The target was a DUF1844 domain-containing protein from Rhodopirellula bahusiensis, or possibly one domain of it. Its binding site was largely helical and brought together stretches from near both ends of the chain.

Target sequence: MEQIEEMGSKITTAFASGKPNDAHGELHEIGHLIECLPELAKKADLSSEQQDTVSEATEALMNAFGELDNTLHGGEEVDVDIVFEKISTQLKTLQPML

The binder was an antibody Fv with a heavy chain (HC) and a light chain (LC). Numbering is sequential along each chain, and residues without a chain label belong to the target.

Starting design: VH: QVQLQESGPGLVKPSETLSLTCTVSGGSLSRSLQSWGWIRQPPGKGLEWIGSINHRGTTNYNPSLKSRVTISVDTSKNQFSLKMNSMTAADTAVYYCARALKLYVLIATLIYTLALDYWGQGTLVTVSS VL: QSALTQPPSVSGAPGQRVAISCTGSSALVGALFVVHWYQQLPRTAPKLLIYGNNQRFSGVPDRFSGSQSGTSASLVITGLQPEDEADYFCQSFDLSLNAIVFGTGTKVTVL

Modelled complex:
């Protein structure tokens, strides 16, 4: 959790200050951490329903972080406030399970 | 680098309307996660937030001032403005404009905060007859 | 109006450690208390020092640090320097009112 919080703080600050490229490495690294969550849920013996919830939230998180990463490559203007809202919602769903 | 500069009259008569403008250089008023605010400080006293406006034109005002404050934006000039009606001697203060960053807290709760990373130099407004 | 409470003044000799508290009222403190800190040198605009409780803004020396626990936050200055003599304000955000709230301010005096 502390690593995710620290990376998230850097990502949020970079986008808010108009310097999103400052967090490019953090976007990549946080994606790797998130990809591990379904396997961790399985190892923690979460119920089949809980594992489905983790897998769904993980997919949504990967898509949302992918949206942020795309703003670094495409140059297309996106209202990233909406993307951060999605990320925050999914992390709230995952926290009690982890 | 983002710079902000206040402009407007330094003297306002009682009951009249204060009109201030903040000119932004090195940045854009249309960016997501940024809003633009006004803060005042009576001489020798603390800071009081007046209100702010975001990239979509949504305003938020200090409840104690809301009835007499209007904040607006002119994107073509990269400026935002403060109007405050019915000025009294109690409104004598240094007025600052500033950029607010919307920072999401990416831990277990759906919350965010605002931090003021760049400020103008401030302009003294005296209310006197 | 709702305010964050700070001591009116603190003092220290050069090289010493000073700490400034910032305490939220129960009405202001929600599920999470996040505080930012500003330095205001005499006759100048405030400058952001610390955001998100403990993150130093660009160009801020390591001797400035922040922490938070419960309804209270703290700004610590170690190795106090004469140029640190200033007013310091904490600030939070009341999400229910969408309102920025400043602390009462603390004058730091370097002896």
């Amino acid at each position: 959790m502390e690593q995710i919080e620290e990376m998230g703080s850097k990502i949020t600050t970079a986008f808010a200050s108009g310097k999103p490229n400052d967090a490019h490495g953090e976007l990549h690294e946080i994606g790797h951490l998130i990809e591990c969550l379904p396997e961790l849920a399985k190892k923690a013996d979460l119920s089949s329903e809980q594992q489905d919830t983790v897998s769904e939230a993980t997919e949504a998180l990967m898509n949302a972080f992918g949206e942020l990463d795309n703003t670094l490559h495409g140059g297309e203007e996106v209202d990233v406030d909406i993307v951060f809202e999605k990320i925050s919602t999914q992390l709230k769903t995952l926290q009690p399970m982890l | 680098q983002v710079q902000l500069q206040e402009s407007g009259p330094g003297l306002v008569k009682p009951s009249e309307t204060l009109s201030l403008t903040c000119t932004v250089s090195g940045g854009s008023l249309s960016r997501s996660l940024q809003s633009w605010g006004w803060i005042r400080q009576p001489p020798g006293k603390g800071l009081e937030w007046i209100g702010s406006i975001n990239h979509r034109g949504t305003t938020n005002y200090n409840p104690s001032l809301k009835s007499r404050v209007t904040i607006s934006v002119d994107t073509s000039k990269n400026q935002f403005s403060l109007k405050m009606n019915s000025m009294t001697a109690a409104d004598t203060a240094v007025y600052y404009c500033a950029r607010a960053l919307k920072l999401y807290v990416l831990i277990a709760t759906l919350i965010y905060t605002l931090a003021l990373d760049y400020w103008g130099q401030g302009t003294l407004v005296t209310v006197s007859s | 109006q709702s305010a964050l409470t700070q001591p009116p003044s603190v003092s220290g000799a050069p090289g010493q450690r000073v700490a400034i508290s910032c305490t939220g009222s129960s009405a202001l403190v929600g599920a999470l208390f996040v505080v930012h800190w500003y330095q205001q040198l005499p006759r100048t605009a405030p400058k952001l020092l610390i955001y998100g409780n403990n993150q130093r803004f660009s160009g801020v020396p390591d001797r400035f640090s922040g922490s938070q626990s419960g309804t209270s936050a703290s700004l610590v200055i170690t190795g106090l320097q004469p140029e640190d003599e200033a007013d310091y304000f904490c600030q939070s955000f009341d999400l229910s009112l969408n309102a920025i709230v400043f602390g009462t301010g603390t004058k730091v005096t370097v002896l």

All structures and effects on binding were computed, and none was measured. Each variant was built on the best design so far, the baseline, and compared with it.

## Variant 1

HC Leu33→Phe was combined with HC Leu103→Ile. HC Leu33, in CDR-H1, lay against Phe15, Ala16, Val80, Asp81 and Phe84, while HC Leu103, in CDR-H3, only grazed Thr12, Thr13 and Ala16. Predicted affinity decreased sharply, and the model found no reliable binding pose. The largely hydrophobic hollow around HC Leu33 may have been too tight for a ring, although either edit could have been responsible.

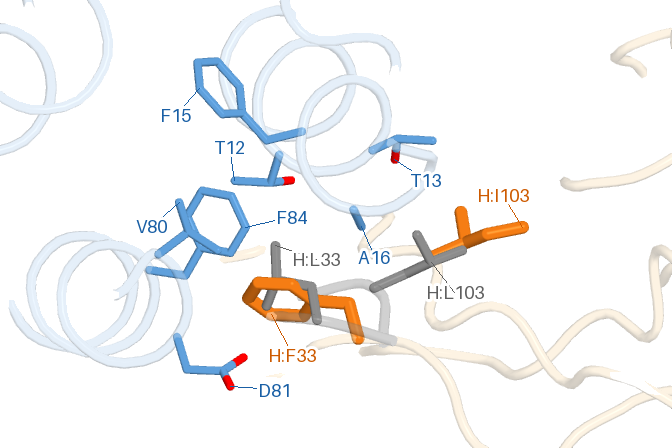
HC Leu33→Phe and HC Leu103→Ile near Thr12, Phe15, Ala16 and Phe84, with old side chains gray, new ones orange and target residues blue. The close-ups each come from a single predicted structure, whose polar contacts are dashed; the text goes by what most predictions agree on, which may be fewer bonds.

## Variant 2

Both edits fell in CDR-H3: HC Leu101→Ser replaced a residue resting on Ala16 and Ser17, and HC Ile111→Leu one that brushed Ser88. The prediction was essentially unchanged, so the starting design remained the baseline. The serine kept only a faint contact with Ala16, and the leucine had no steady partner. Small gains elsewhere, including a salt bridge from HC Arg31 to Glu77, may have offset the losses.

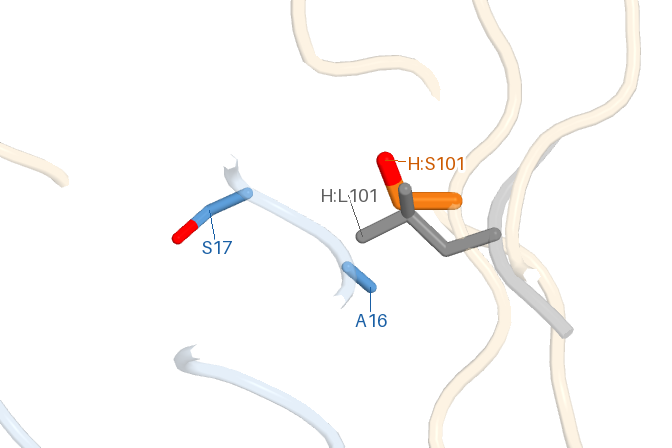
HC Leu101→Ser beside Ala16 and Ser17.

## Variant 3

HC Ser32→Asn and HC Lys102→Thr altered residues facing an acidic patch. The serine hydrogen-bonded to Asp79 and the backbone of Asp81, and the lysine formed a salt bridge with Asp81. The variant underperformed badly in silico and could not be placed with confidence. Threonine lacks both the charge and the reach of lysine, and asparagine may have crowded the serine's position.

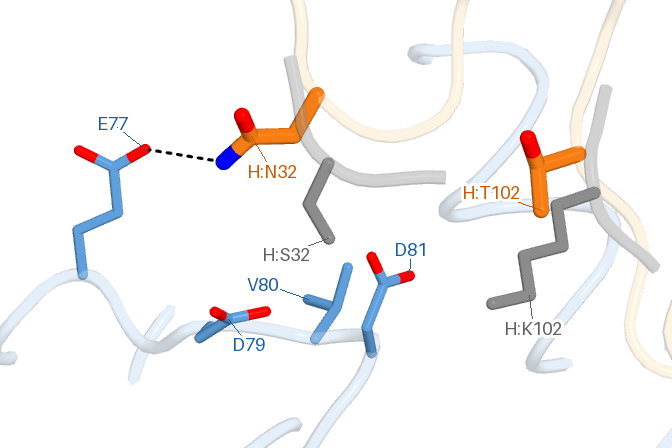
HC Ser32→Asn and HC Lys102→Thr near Asp79, Val80 and Asp81.

## Variant 4

HC His55→Leu changed a CDR-H2 residue hydrogen-bonded to Asp79, while HC Ala108→Gln enlarged a CDR-H3 residue touching Gln95. This pair came out far behind in the prediction, with no dependable pose. A greasy side chain beside a carboxylate could have been unfavorable, as could the extra bulk near Gln95.

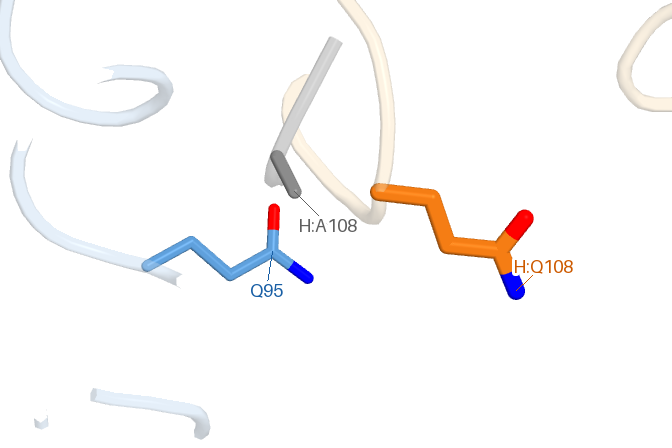
HC Ala108→Gln next to Gln95.

## Variant 5

HC Leu110→Lys was paired with the framework edit LC Tyr51→Trp; the original residues contacted Ser88 and Thr13, respectively. Predicted affinity held about level, and neither edit was kept. The tryptophan still met Thr13, suggesting that another large aromatic could serve there. The lysine made no lasting contact, but HC Tyr104 now reached Ser88, perhaps compensating.

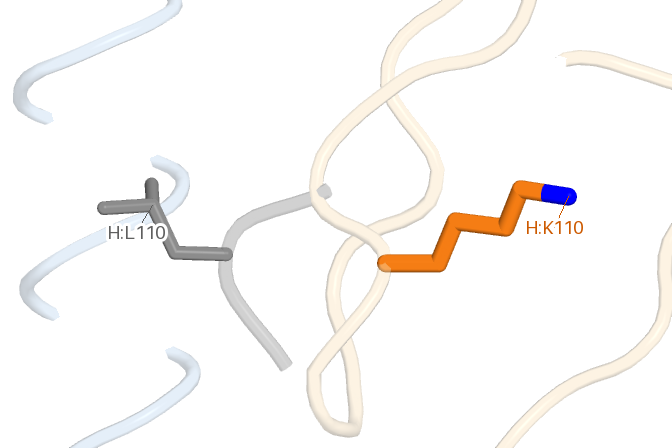
HC Leu110→Lys, with the old binder laid onto the new pose and no target residue close enough to draw.

## Variant 6

HC Arg31→Tyr and HC Thr109→Pro involved two lightly engaged positions: the arginine skimmed Gly18, and the threonine had no consistent contact. The variant outperformed the baseline in silico and replaced it. HC Tyr31 lay against Phe15, Ala16 and Val80 and hydrogen-bonded to the Phe15 backbone, while HC Pro109 rested on Lys92. Tyrosine probably suited this spot by offering a ring to nonpolar side chains and a hydroxyl to the main chain, and proline may have stiffened CDR-H3. The gain, which came despite lost hydrogen bonds from HC Ser32 and HC His55, could not be assigned to one edit.

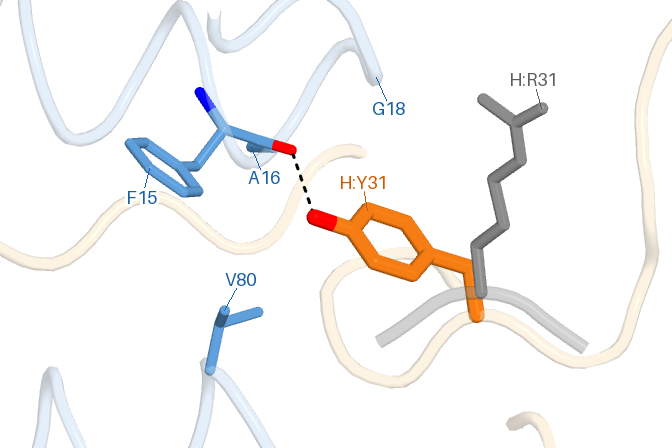
HC Arg31→Tyr among Phe15, Ala16, Gly18 and Val80.

## Variant 7

HC Lys102→His replaced the salt-bridge partner of Asp81, and LC Tyr51→Ser the ring against Thr13. A large decrease in predicted affinity followed, and the pose became uncertain. Histidine is short and mostly uncharged, so the result was consistent with variant 3 in suggesting a need for positive charge at Asp81. Loss of the LC ring may also have contributed.

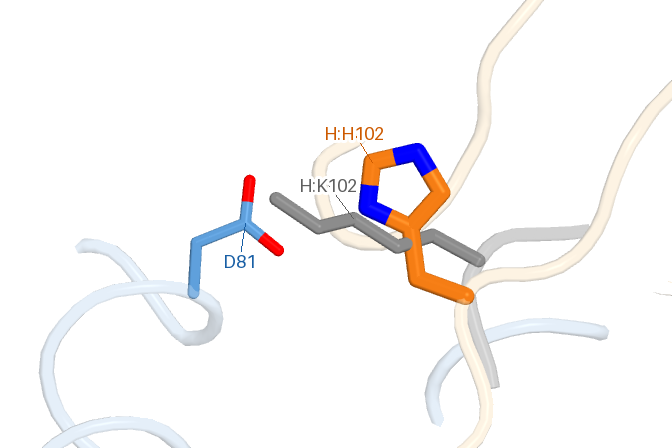
HC Lys102→His facing Asp81.

## Variant 8

Two tyrosines were exchanged through HC Tyr31→His and HC Tyr104→Glu. The first lay against Phe15, Ala16 and Val80. The second, in CDR-H3, contacted Phe84 and Glu85 and hydrogen-bonded to both the side chain and the backbone of Asp81. In the prediction the variant fell far behind, and no convincing complex emerged. Glutamate would likely have been repelled by Asp81 and Glu85, while histidine may have been too short to reach the Phe15 backbone.

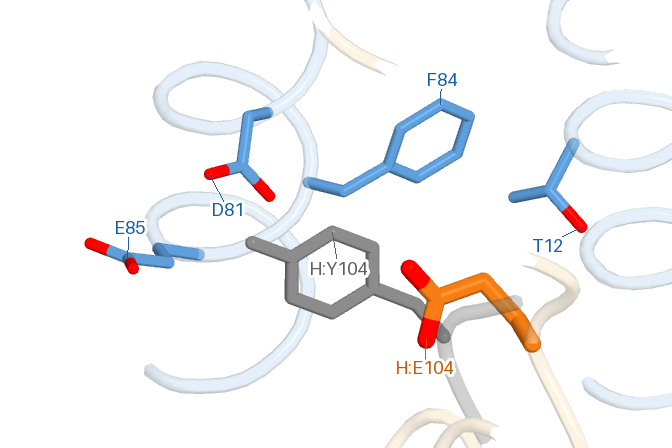
HC Tyr104→Glu near Asp81, Phe84 and Glu85.

## Variant 9

HC Tyr31→Asp, again at the ring beside Phe15 and Val80, was accompanied by HC Arg99→Gly, at a CDR-H3 residue only marginally in contact with Ser17. The variant underperformed by a wide margin in silico and lacked a trustworthy pose. Aspartate was probably ill suited to that nonpolar surface, and glycine may have loosened the base of the loop.

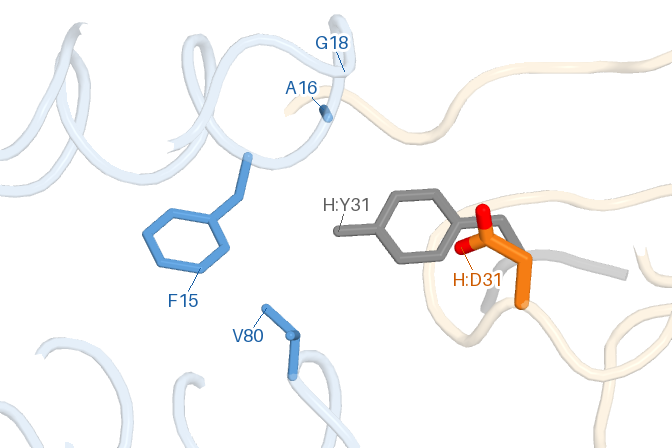
HC Tyr31→Asp near Phe15, Ala16 and Val80.

## Variant 10

HC Leu33→Pro and HC Leu106→Gln each replaced a well-embedded leucine. The former sat among Phe15, Ala16, Val80, Asp81 and Phe84, and the latter among Gly8, Thr12, Ile87, Ser88 and Leu91. Predicted affinity decreased, and the binder shifted on the target. Proline no longer reached Asp81 or Phe84, glutamine merely brushed Glu5, and HC Tyr31 lost contact with Ala16 and Val80. Both sites seemed to prefer the reach and nonpolar surface of leucine.

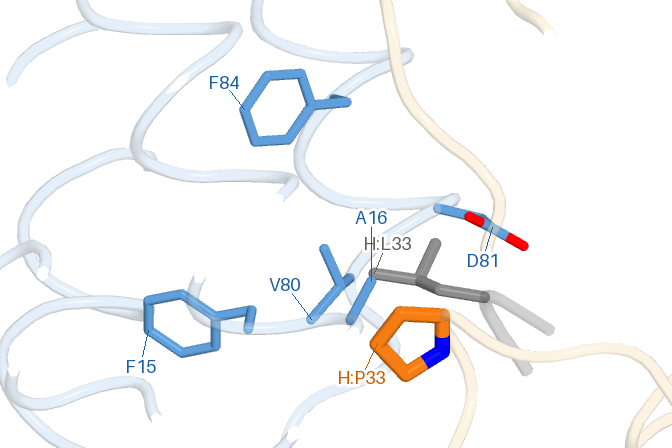
HC Leu33→Pro among Phe15, Ala16, Val80 and Phe84.

## Variant 11

HC Leu101→Ile modified the residue lying on Ala16 and Ser17, and LC Val29→Thr a CDR-L1 residue with no stable target contact. The variant came out ahead in the prediction and became the baseline. Isoleucine retained only Ala16, and threonine stayed off the target, so the edited residues' contacts did not explain the gain. A subtle repositioning may have helped, since HC Ser32 regained its hydrogen bond to the Asp81 backbone and HC Leu110 reached Lys92.

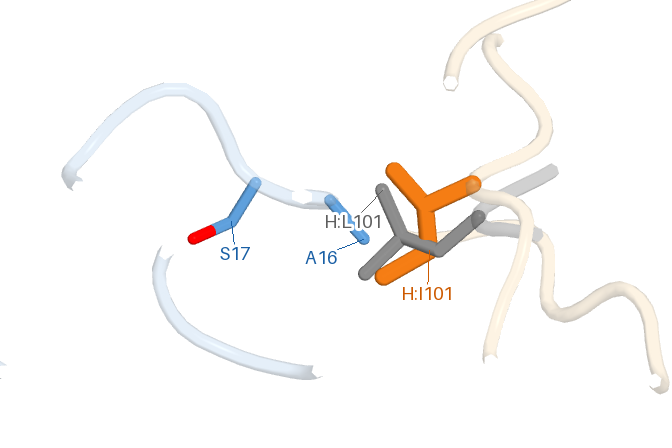
HC Leu101→Ile beside Ala16 and Ser17.

## Variant 12

HC Leu33→Phe, in the hollow between Phe15 and Phe84, was now paired with LC Tyr51→Phe at the Thr13 contact. Predicted affinity dropped steeply, and the model could not settle on a pose. Because the LC edit removed only a hydroxyl, crowding at HC position 33 seemed the likelier cause, as in variant 1.

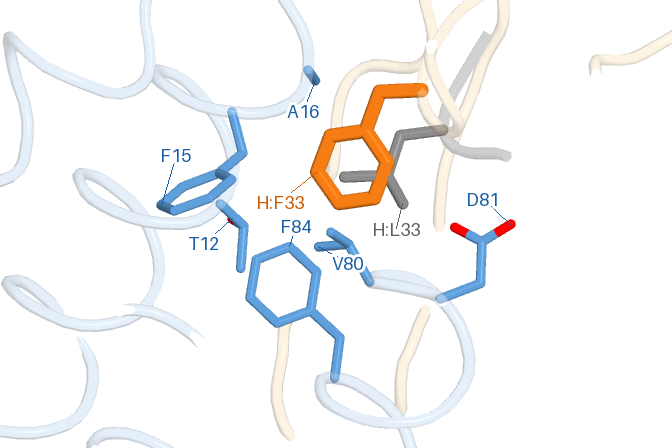
HC Leu33→Phe near Phe15, Ala16, Val80 and Phe84.

## Variant 13

HC Gln34→Trp and HC Ile107→His lay at opposite ends of the site, where the glutamine hydrogen-bonded to the Ala16 backbone and the isoleucine touched Glu5. Predicted affinity increased, and both edits were carried forward. HC Trp34 preserved the hydrogen bond and also covered Gly18, whose lack of a side chain probably left room for the broad ring. HC His107 hydrogen-bonded to Gln95 through its own backbone, and HC Pro109 gained contact with Gln95. Either end could have supplied the improvement.

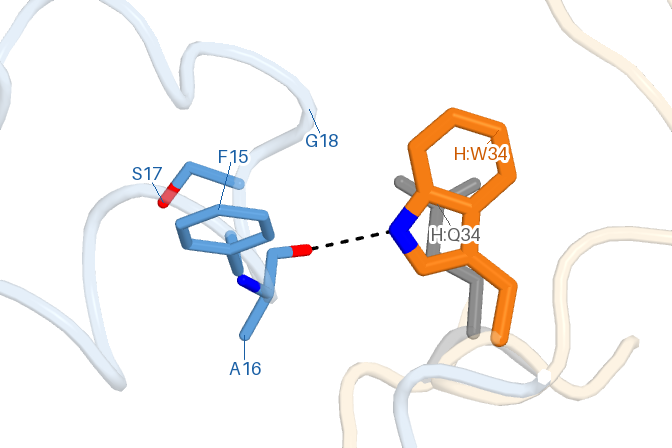
HC Gln34→Trp near Ala16, Ser17 and Gly18.

## Variant 14

HC Tyr31→Ser and HC Leu33→Phe changed two CDR-H1 residues that both contacted Phe15 and Val80. The pair finished far behind in the prediction, without a credible binding mode. Serine would have given up the tyrosine's reach and surface. Phenylalanine at HC position 33 had now accompanied a large loss with three different partners, which implicated it without isolating it.

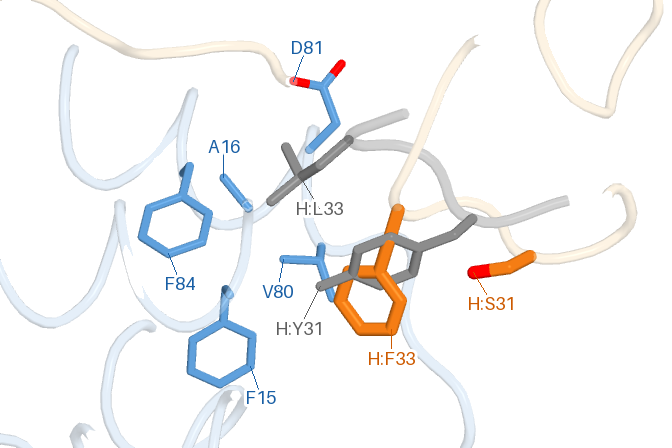
HC Tyr31→Ser and HC Leu33→Phe near Phe15, Val80 and Phe84, with the variant laid onto the earlier design's pose.

## Variant 15

HC Tyr104→His altered the ring spanning Asp81, Phe84 and Glu85, and HC His107→Tyr the residue whose backbone bonded to Gln95. The variant underperformed the baseline in silico. HC His104 kept a hydrogen bond to Asp81 and contact with Phe84, but lost Glu85 and the bond to the Asp81 backbone. HC Tyr107 lay against Glu5 instead of Gln95, and HC Pro109 slipped off Leu91 and Gln95. The smaller ring at HC position 104 and the looser hold on this helix were both plausible causes.

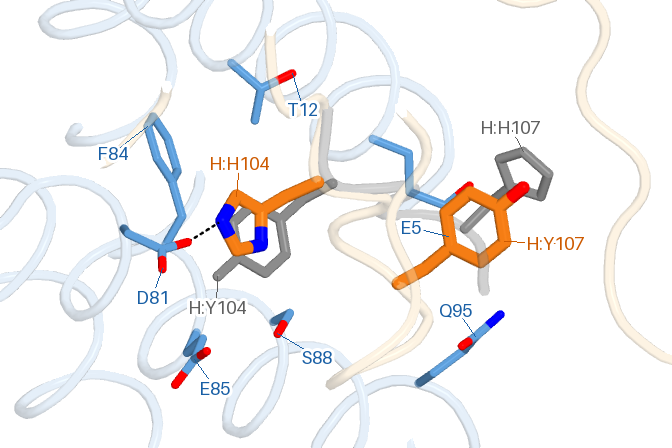
HC Tyr104→His and HC His107→Tyr with Glu5, Asp81, Phe84, Glu85 and Gln95.

## Variant 16

HC Ser32→Arg was combined with HC His107→Tyr. The serine hydrogen-bonded to Asp79 and the backbones of Val80 and Asp81, while the histidine's backbone engaged Gln95. The prediction showed a large decrease in affinity and no well-defined pose. Although arginine complements nearby acids in charge, it was probably too bulky for a position so close to the target's main chain. HC His107→Tyr may have added to the loss.

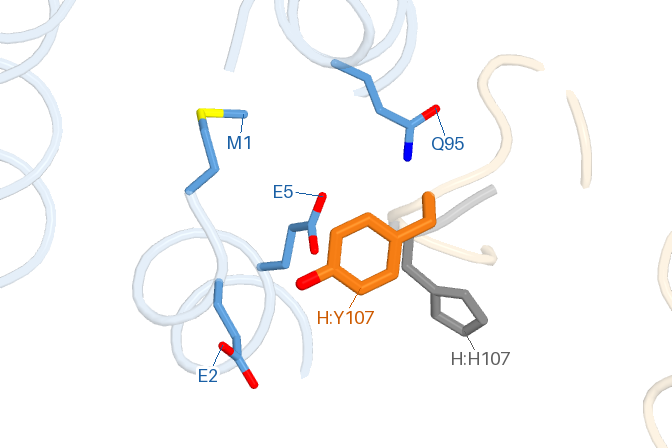
HC His107→Tyr near Glu2, Glu5 and Gln95, with the variant laid onto the earlier design's pose.

## The resulting design and the target's preferences

Variant 13 was the best design overall, with a confidently modelled interface and a predicted affinity far above that of the start. It carried HC Arg31→Tyr, HC Gln34→Trp, HC Leu101→Ile, HC Ile107→His, HC Thr109→Pro and LC Val29→Thr.

Final design: VH: QVQLQESGPGLVKPSETLSLTCTVSGGSLSYSLWSWGWIRQPPGKGLEWIGSINHRGTTNYNPSLKSRVTISVDTSKNQFSLKMNSMTAADTAVYYCARAIKLYVLHAPLIYTLALDYWGQGTLVTVSS VL: QSALTQPPSVSGAPGQRVAISCTGSSALTGALFVVHWYQQLPRTAPKLLIYGNNQRFSGVPDRFSGSQSGTSASLVITGLQPEDEADYFCQSFDLSLNAIVFGTGTKVTVL

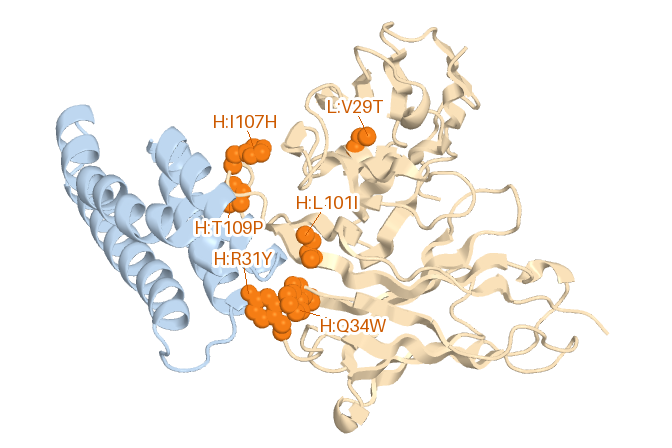
The whole final complex, with the target pale blue, the binder pale orange and side chains that differ from the start as orange spheres.

Because edits came in pairs, preferences at single positions remained inferences. Around Phe15, Val80 and Phe84, the predictions favored HC Leu33 flanked by large aromatics able to hydrogen-bond to the target's backbone, HC Tyr31 and HC Trp34. At Asp79 and Asp81, they favored a small hydroxyl at HC Ser32, the long ring and hydroxyl of HC Tyr104, and positive charge from HC Lys102 and the unvaried HC Arg56. Toward Leu91, Lys92 and Gln95, they favored nonpolar HC Leu106 and HC Pro109, with HC His107 supplying a backbone hydrogen bond. The LC contributed only an aromatic against Thr13.

The predictions argued against phenylalanine or proline at HC position 33, larger residues at HC position 32, and loss of the charge at HC position 102. They also disfavored smaller or acidic replacements for HC Tyr31 and HC Tyr104, a polar residue at HC position 106, and tyrosine at HC position 107.